Client: The target is thioredoxin from Bacteroidia: MKQLIFVCLIGLFTISCNQNKKAEQTTNQSTDEFAPSGDVVEVIYFHGTQRCPTCQAIEAETKSLIESSFADAINSKKLIFKIVDISEPENKAIADRYEVAWSSLFVNDWKKDQESVNNLTEFAFTNARNNPDAFKRGLSEKINEFLAN

The starting minibinder is: NERREFIRRFIEKHEPELALALQEGADNPKFFEGMAERLMRIFRRRNGGKPLTPEDKRLLMAEFEKIFRRYRKKRRQ

Predicted structure:
């Protein structure tokens, strides 16, 4: 019941009360421990202790793209890049949040305390080692899509 | 039954990532154990946080091992 208070009913009623059939939408007040203080795009690479040639390529090519093309977004805090070792006990909660069982790449979009989770792991494993230019282009397109929101 | 089918679908959802891991030679016993433990923890979370029964663990491991056997055989080709 309280969660319905933040639905955009007010905007709908200023049009006409007889014809308003749009669904209510709650603007959540997040208590999510992982929610940032503002709108941000997060690129998160998860890895374990096992060395994997393609895993290493994903990490290296992602770092290279972030440093070469997204330095301004990092500096302005519109983009966060995280590398997370899932074998470390302190990282259990974040790994569990995203259901990470093995090396994984995410590009997540946080808007108004709501997260759109985008798992790019299969794309990364397919492309990062064998087609690094295609990997960087696709990753860049996803990041820019969310930065432009 | 519903639980067995839920376990099968859960593992099937993760199969693409497991297949990629195996293609990279990730068949070290400790790595396999770590992946299985994480999948069991994720499954428990999706199952309302209830402790896994011994039968649940056997079913999860059986499905996980089917994937490993399938892709280990392909990798040797």
């Amino acid at each position: 019941m309280k969660q319905l208070i933040f639905v955009c009913l007010i905007g709908l009623f200023t049009i006409s009360c007889n014809q308003n059939k749009k669904a209510e939408q709650t603007t959540n007040q997040s208590t999510d421990e992982f929610a940032p203080s503002g709108d941000v795009v997060e690129v998160i690479y998860f890895h374990g202790t096992q060395r994997c040639p393609t895993c290493q390529a994903i990490e290296a090519e992602t770092k290279s793209l972030i440093e070469s093309s997204f330095a301004d977004a990092i500096n302005s805090k519109k983009l966060i890049f995280k590398i997370v070792d899932i074998s470390e006990p302190e990282n259990k909660a974040i790994a569990d949040r995203y259901e990470v069982a093995w090396s994984s790449l995410f590009v997540n979009d946080w808007k108004k305390d709501q997260e759109s989770v985008n798992n790019l792991t299969e794309f990364a494993f397919t492309n990062a080692r064998n087609n690094p230019d295609a990997f960087k282009r696709g990753l860049s397109e996803k990041i820019n899509e969310f930065l432009a929101n | 039954n519903e639980r067995r089918e839920f376990i099968r679908r859960f593992i099937e959802k993760h199969e693409p990532e497991l297949a990629l891991a195996l293609q990279e030679g990730a068949d070290n016993p400790k790595f396999f154990e770590g992946m299985a433990e994480r999948l069991m923890r994720i499954f428990r979370r999706r199952n309302g946080g209830k402790p896994l029964t011994p039968e649940d663990k056997r079913l999860l491991m059986a499905e996980f091992e089917k994937i490993f056997r399938r892709y280990r055989k392909k990798r040797r080709q």

Consultant: Nothing here is measured in a lab; the structures and the effect of every substitution are computed predictions.

Client: What does E24→A do, in the binder's first helix?

Consultant: It is predicted to impair binding. E24 lies against the target's C52, T54 and F125 and hydrogen-bonds to T54, including its backbone. Alanine's methyl group cannot make those bonds, which may be why the candidate finds no reliable pose. E24 stays.

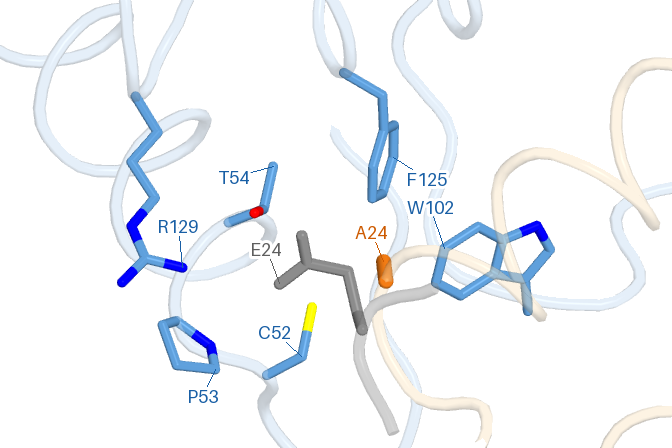
E24→A near the target's C52, T54 and F125, with the old side chain gray, the new one orange and target residues blue. Only one of the repeated predictions is pictured each time, with dashes for its possible hydrogen bonds; the discussion ignores those that don't recur across predictions.

Client: And R45→K, in the second helix?

Consultant: The modelled interface improves, and this becomes the parent sequence. R45 forms a salt bridge with the target's D96, which lysine only grazes. However, the binder shifts: its K13 pairs with the target's E99, E17 meets A101, and E24 reaches W102. The gain probably comes from that repositioning.

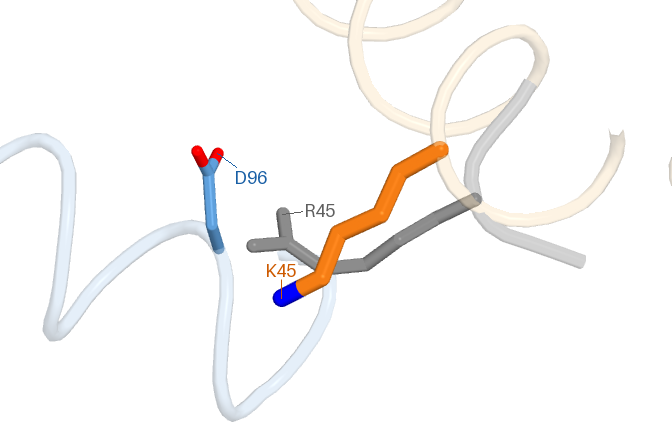
R45→K beside the target's D96.

Client: What about H14→Q + E17→A, both in the first helix?

Consultant: Together they are expected to reduce affinity sharply. Glutamine gives up H14's contact with the target's E99. Alanine still touches the target's W102 but loses E17's hydrogen bonds to the backbone of A101 and W102. The binder's K13 also loses its salt bridge. Neither substitution can be blamed alone.

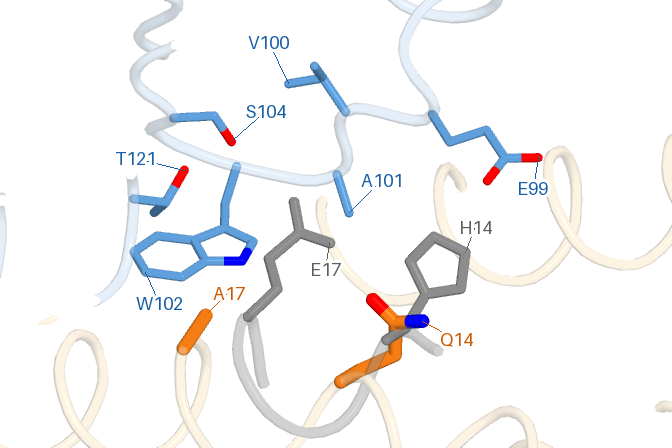
H14→Q + E17→A near the target's E99, A101 and W102.

Client: How does P16→G fare in the same helix?

Consultant: The modelled interface deteriorates markedly. P16 has no stable contact here, and glycine merely brushes the target's E122, but the binder moves and E17 loses its backbone hydrogen bonds to the target. Proline's rigidity may help position this helix.

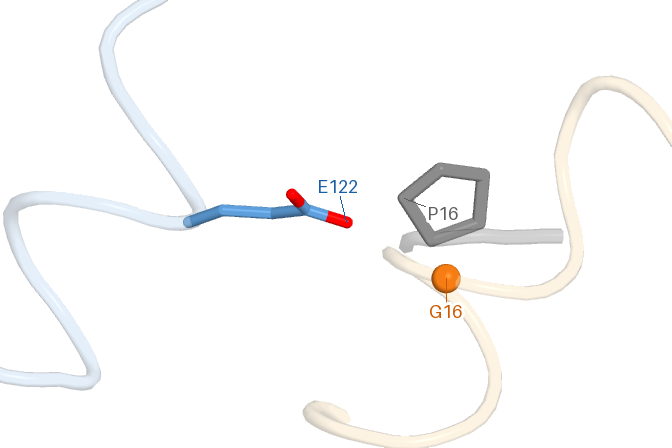
P16→G beside the target's E122.

Client: Suppose the candidate carries E17→A + E24→A?

Consultant: That is expected to hurt badly. It removes the carboxylates that bond to the target's A101–W102 backbone and to T54, and no dependable pose remains. This fits a need for polar anchors, without separating their contributions.

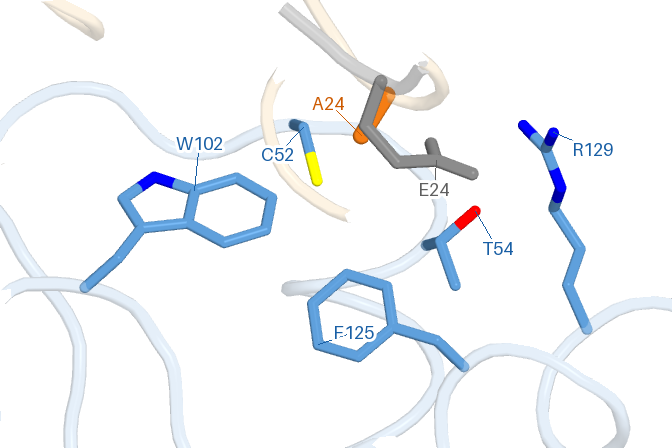
E24→A laid onto the earlier design's pose, near the target's C52, T54, W102 and F125.

Client: What if E17→R is the only substitution?

Consultant: It is predicted to impair binding severely, leaving the binder's placement uncertain. Glutamate can accept hydrogen bonds from the target's backbone at A101 and W102. Arginine is a longer, positively charged donor and probably cannot fill that role.

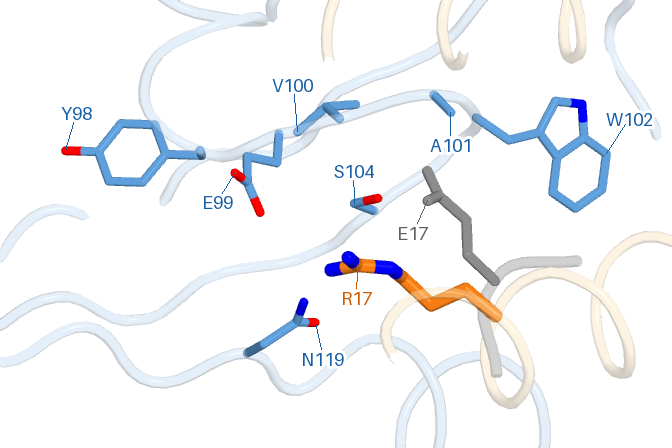
E17→R near the target's A101, W102 and N119.

Client: What happens with E24→Y + R38→D, one in each of the first two helices?

Consultant: Affinity is expected to fall steeply, and no convincing pose emerges. A bulky ring replaces the carboxylate bonded to the target's T54. A short acid replaces R38, which touches the target's I86 and bonds to the A101 backbone. Either could be responsible.

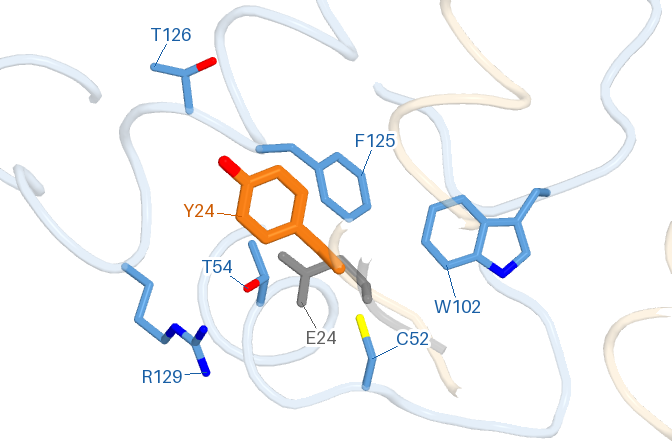
E24→Y laid onto the earlier design's pose, near the target's C52, T54 and F125.

Client: And R38→N by itself?

Consultant: This is predicted to improve binding and joins K45 in the parent sequence. Asparagine leaves the target's I86 but keeps the A101 backbone bond, so a small neutral amide seems sufficient. As the binder resettles, its F10 and H14 engage the target's E99, and H14 touches W102. E17 loses its backbone bonds, which are evidently dispensable in this pose.

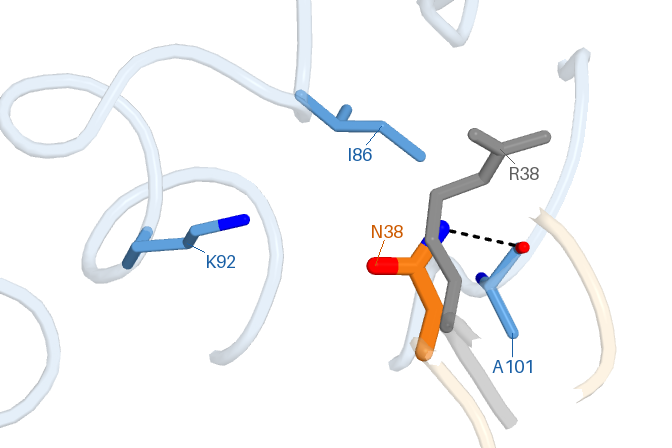
R38→N near the target's I86, K92 and A101, with the old binder laid onto the new pose.

Client: How about E17→T + F68→Y, which also involves the third helix?

Consultant: The modelled interface deteriorates greatly. E17 now lies against the target's W102, T121 and E122, and the shorter threonine misses E122. Tyrosine loses F68's contact with the target's L4. The binder's K45, by now paired with D96, loses that salt bridge too. The two substitutions' effects cannot be separated.

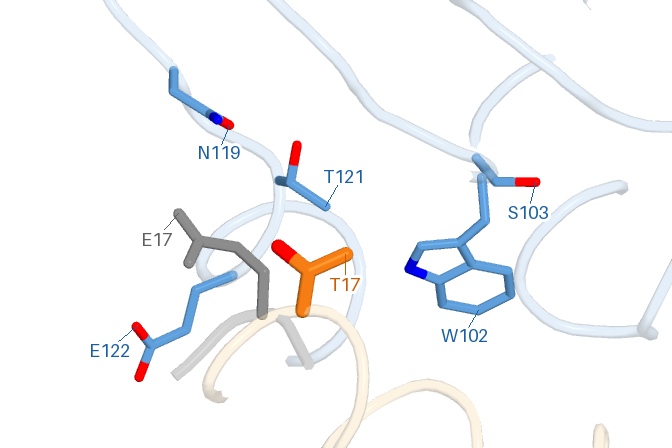
E17→T near the target's W102, T121 and E122.

Client: What of E33→F + R69→H, in the second and third helices?

Consultant: The pair is expected to hurt considerably, and the binder cannot be placed with confidence. Neither original residue consistently touches the target, so the contacts do not explain this.

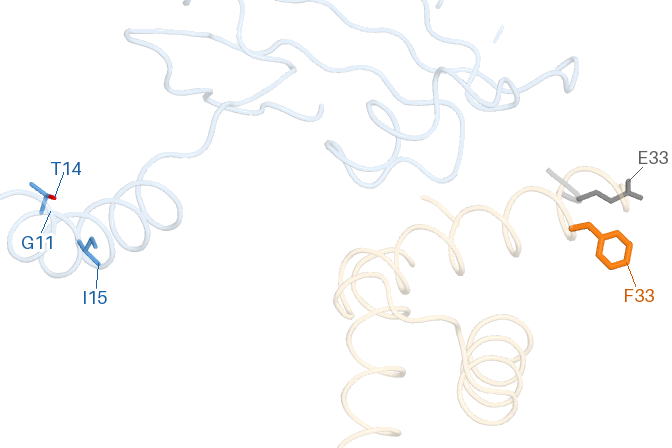
E33→F near the target's G11, T14 and I15.

Client: What does L18→K + L39→Y do, across the first two helices?

Consultant: It is predicted to impair binding heavily. Both leucines rest against the target's W102. In the candidate's quite different pose, lysine pairs with the target's E122 and tyrosine touches only A101. The new salt bridge apparently cannot make up for the lost nonpolar cover on the tryptophan.

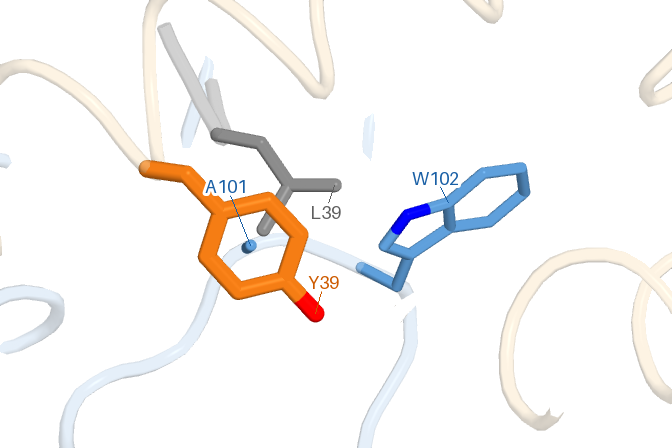
L39→Y beside the target's A101 and W102.

Client: And L18→M alone?

Consultant: A large drop in affinity is expected. Methionine still touches the target's W102, but the binder shifts, and its K13 and H14 lose their bonds to E99. Branched leucine may set the helix's position better than flexible methionine.

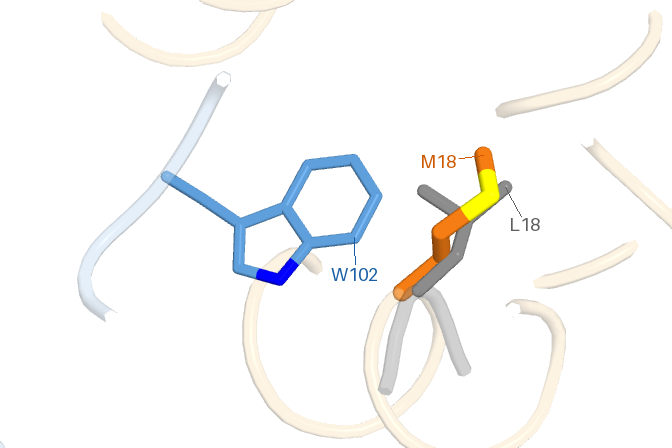
L18→M beside the target's W102.

Client: What about L18→M + F68→L?

Consultant: The modelled interface deteriorates, though less than with L18→M alone. The same bonds to the target's E99 disappear, and L68 loses F68's contact with L4. The binder's E24 gains a bond to the T54 backbone, which may soften the loss.

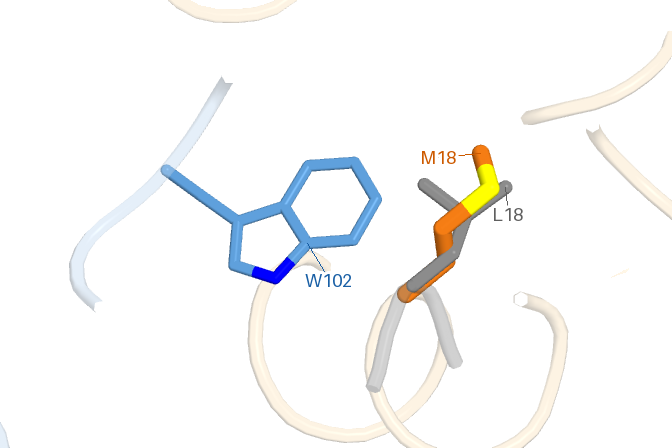
L18→M, from the paired substitution, beside the target's W102.

Client: How does N28→Y do, in the loop after the first helix?

Consultant: It is expected to hurt a great deal. N28 just skims the target's P53, and tyrosine finds no lasting partner. The binder moves, losing its bonds to E99 and bringing its E17 close to the target's like-charged E122. Asparagine may suit the loop's shape better.

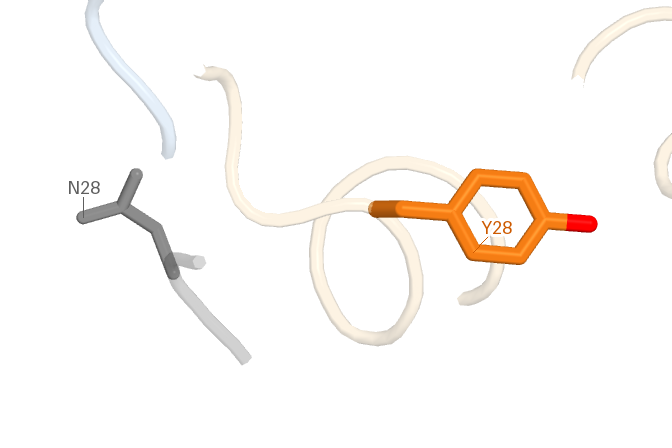
N28→Y with the old binder laid onto the new pose and no target residue near enough to draw.

Client: And E17→Y, back in the first helix?

Consultant: Predicted binding suffers greatly. Tyrosine keeps contact with the target's W102 and T121 but not E122, and the binder's F10 and H14 come away from E99. A new salt bridge from E24 to the target's R129 does not compensate. Position 17 seems to need glutamate's particular reach and charge.

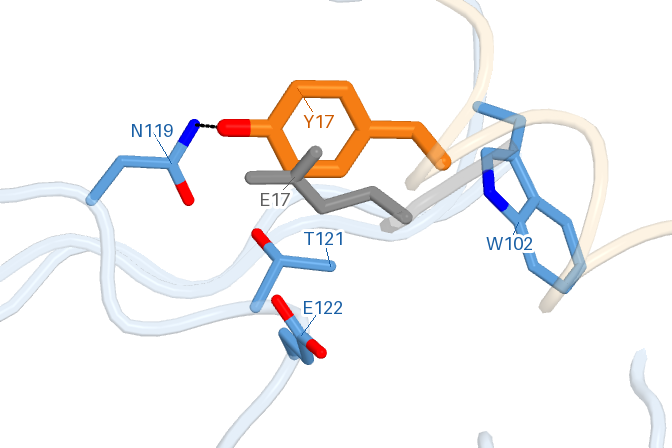
E17→Y near the target's W102, T121 and E122.

Client: What does R72→F do in the third helix?

Consultant: It is expected to reduce affinity. Neither side chain holds a contact with the target, so any effect is probably indirect. The binder's E24 gains the R129 salt bridge, while H14 loses its hydrogen bond to E99.

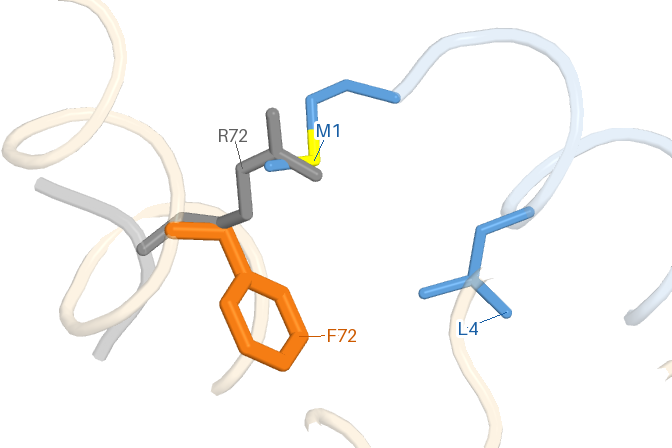
R72→F near the target's M1 and L4.

Client: And R69→S, in that helix too?

Consultant: The modelled interface deteriorates substantially. Again neither residue engages the target steadily, yet the binder shifts and its K13 and H14 let go of E99. Serine's weaker helix preference could matter, but the contacts do not reveal the cause.

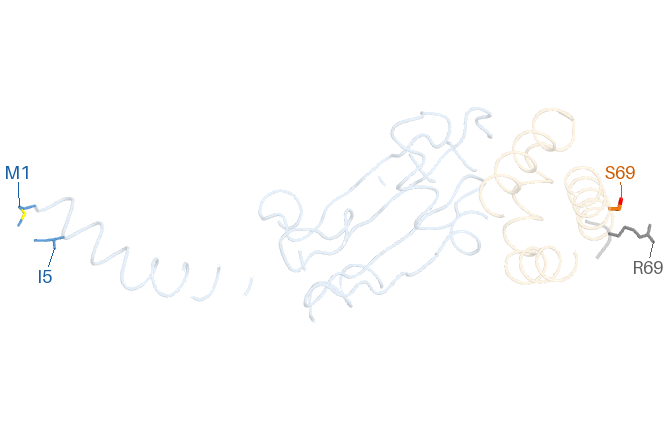
R69→S near the target's M1 and I5.

Client: What about G34→E + L39→I, in the second helix?

Consultant: This candidate is expected to enhance affinity, and it becomes the parent sequence. G34 hardly reaches the target's A101, whereas glutamate extends to the target's G48–Q50 loop, hydrogen-bonding to the T49 side chain and the backbone of T49 and Q50. Isoleucine keeps L39's contact with W102 but leaves A101. The new bonds are a plausible source of the gain, though neither substitution is tested alone.

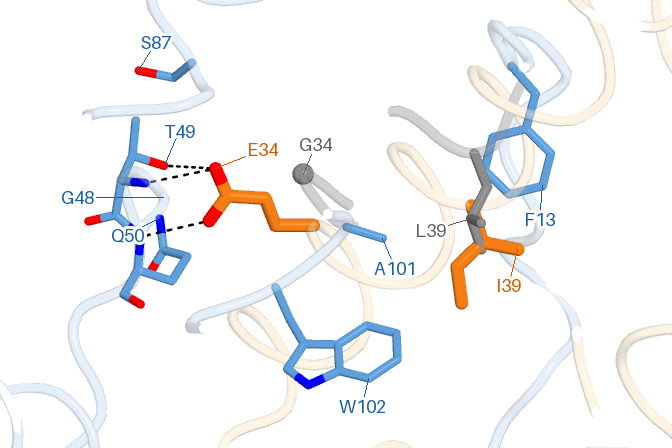
G34→E + L39→I near the target's G48, T49, Q50, A101 and W102.

Client: How does L18→M behave in this parent sequence?

Consultant: Here too it is predicted to impair binding. Methionine stays against the target's W102, and the binder's F10 and H14 join it there, but F10 leaves E99 and F31 leaves C52 and C55. Again methionine seems to displace the binder. L18 stays.

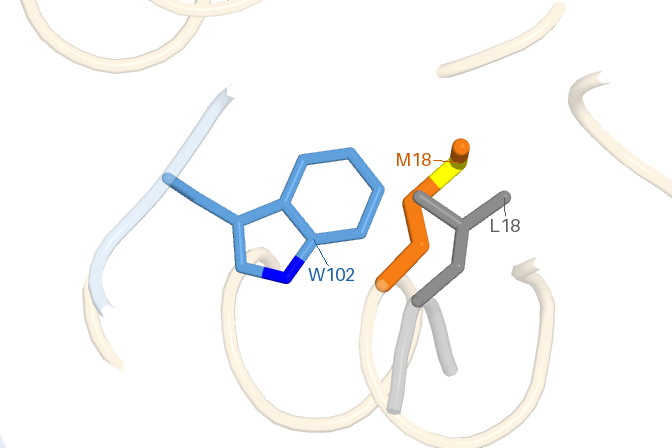
L18→M next to the target's W102.

Client: Which design is best overall?

Consultant: The one carrying G34→E + R38→N + L39→I + R45→K, which has a confidently modelled interface and is predicted to bind far better than the start: NERREFIRRFIEKHEPELALALQEGADNPKFFEEMAENIMRIFRKRNGGKPLTPEDKRLLMAEFEKIFRRYRKKRRQ

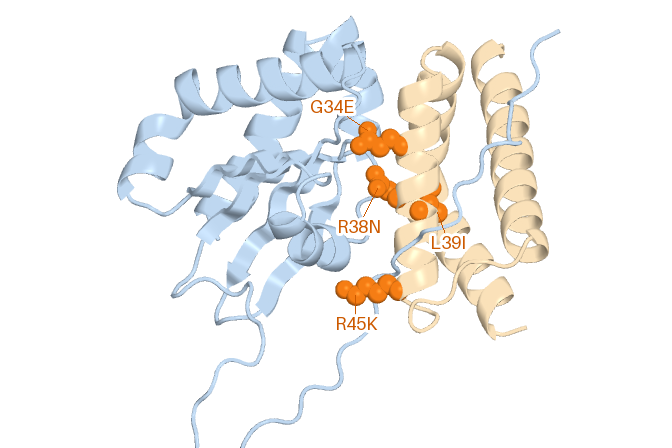
The final complex, with the target pale blue, the binder pale orange and side chains that differ from the start as orange spheres.

Client: So what does this target want from a binder?

Consultant: The predictions favor nonpolar cover for the target's W102, supplied by the binder's L18, A21, M35 and I39, with leucine preferred to methionine at 18. Nearby, the binder's L20 covers the target's F125, and F31 covers C52 and C55.

Around that patch they favor well-placed polar groups: E17 bonding to the target's N119, E24 to T54, E34 to the T49–Q50 loop, and the small amide of N38 to the A101 backbone. The target's acidic residues suit lysines and hydrogen-bond donors, with the binder's K13 and H14 at E99 and K45 at D96.

They disfavor replacing E17 or E24, putting glycine at 16 or tyrosine at 28, and trading the E99 bonds for contacts elsewhere. Even positions without steady target contact, such as the binder's R69 and R72, should not be assumed free to change.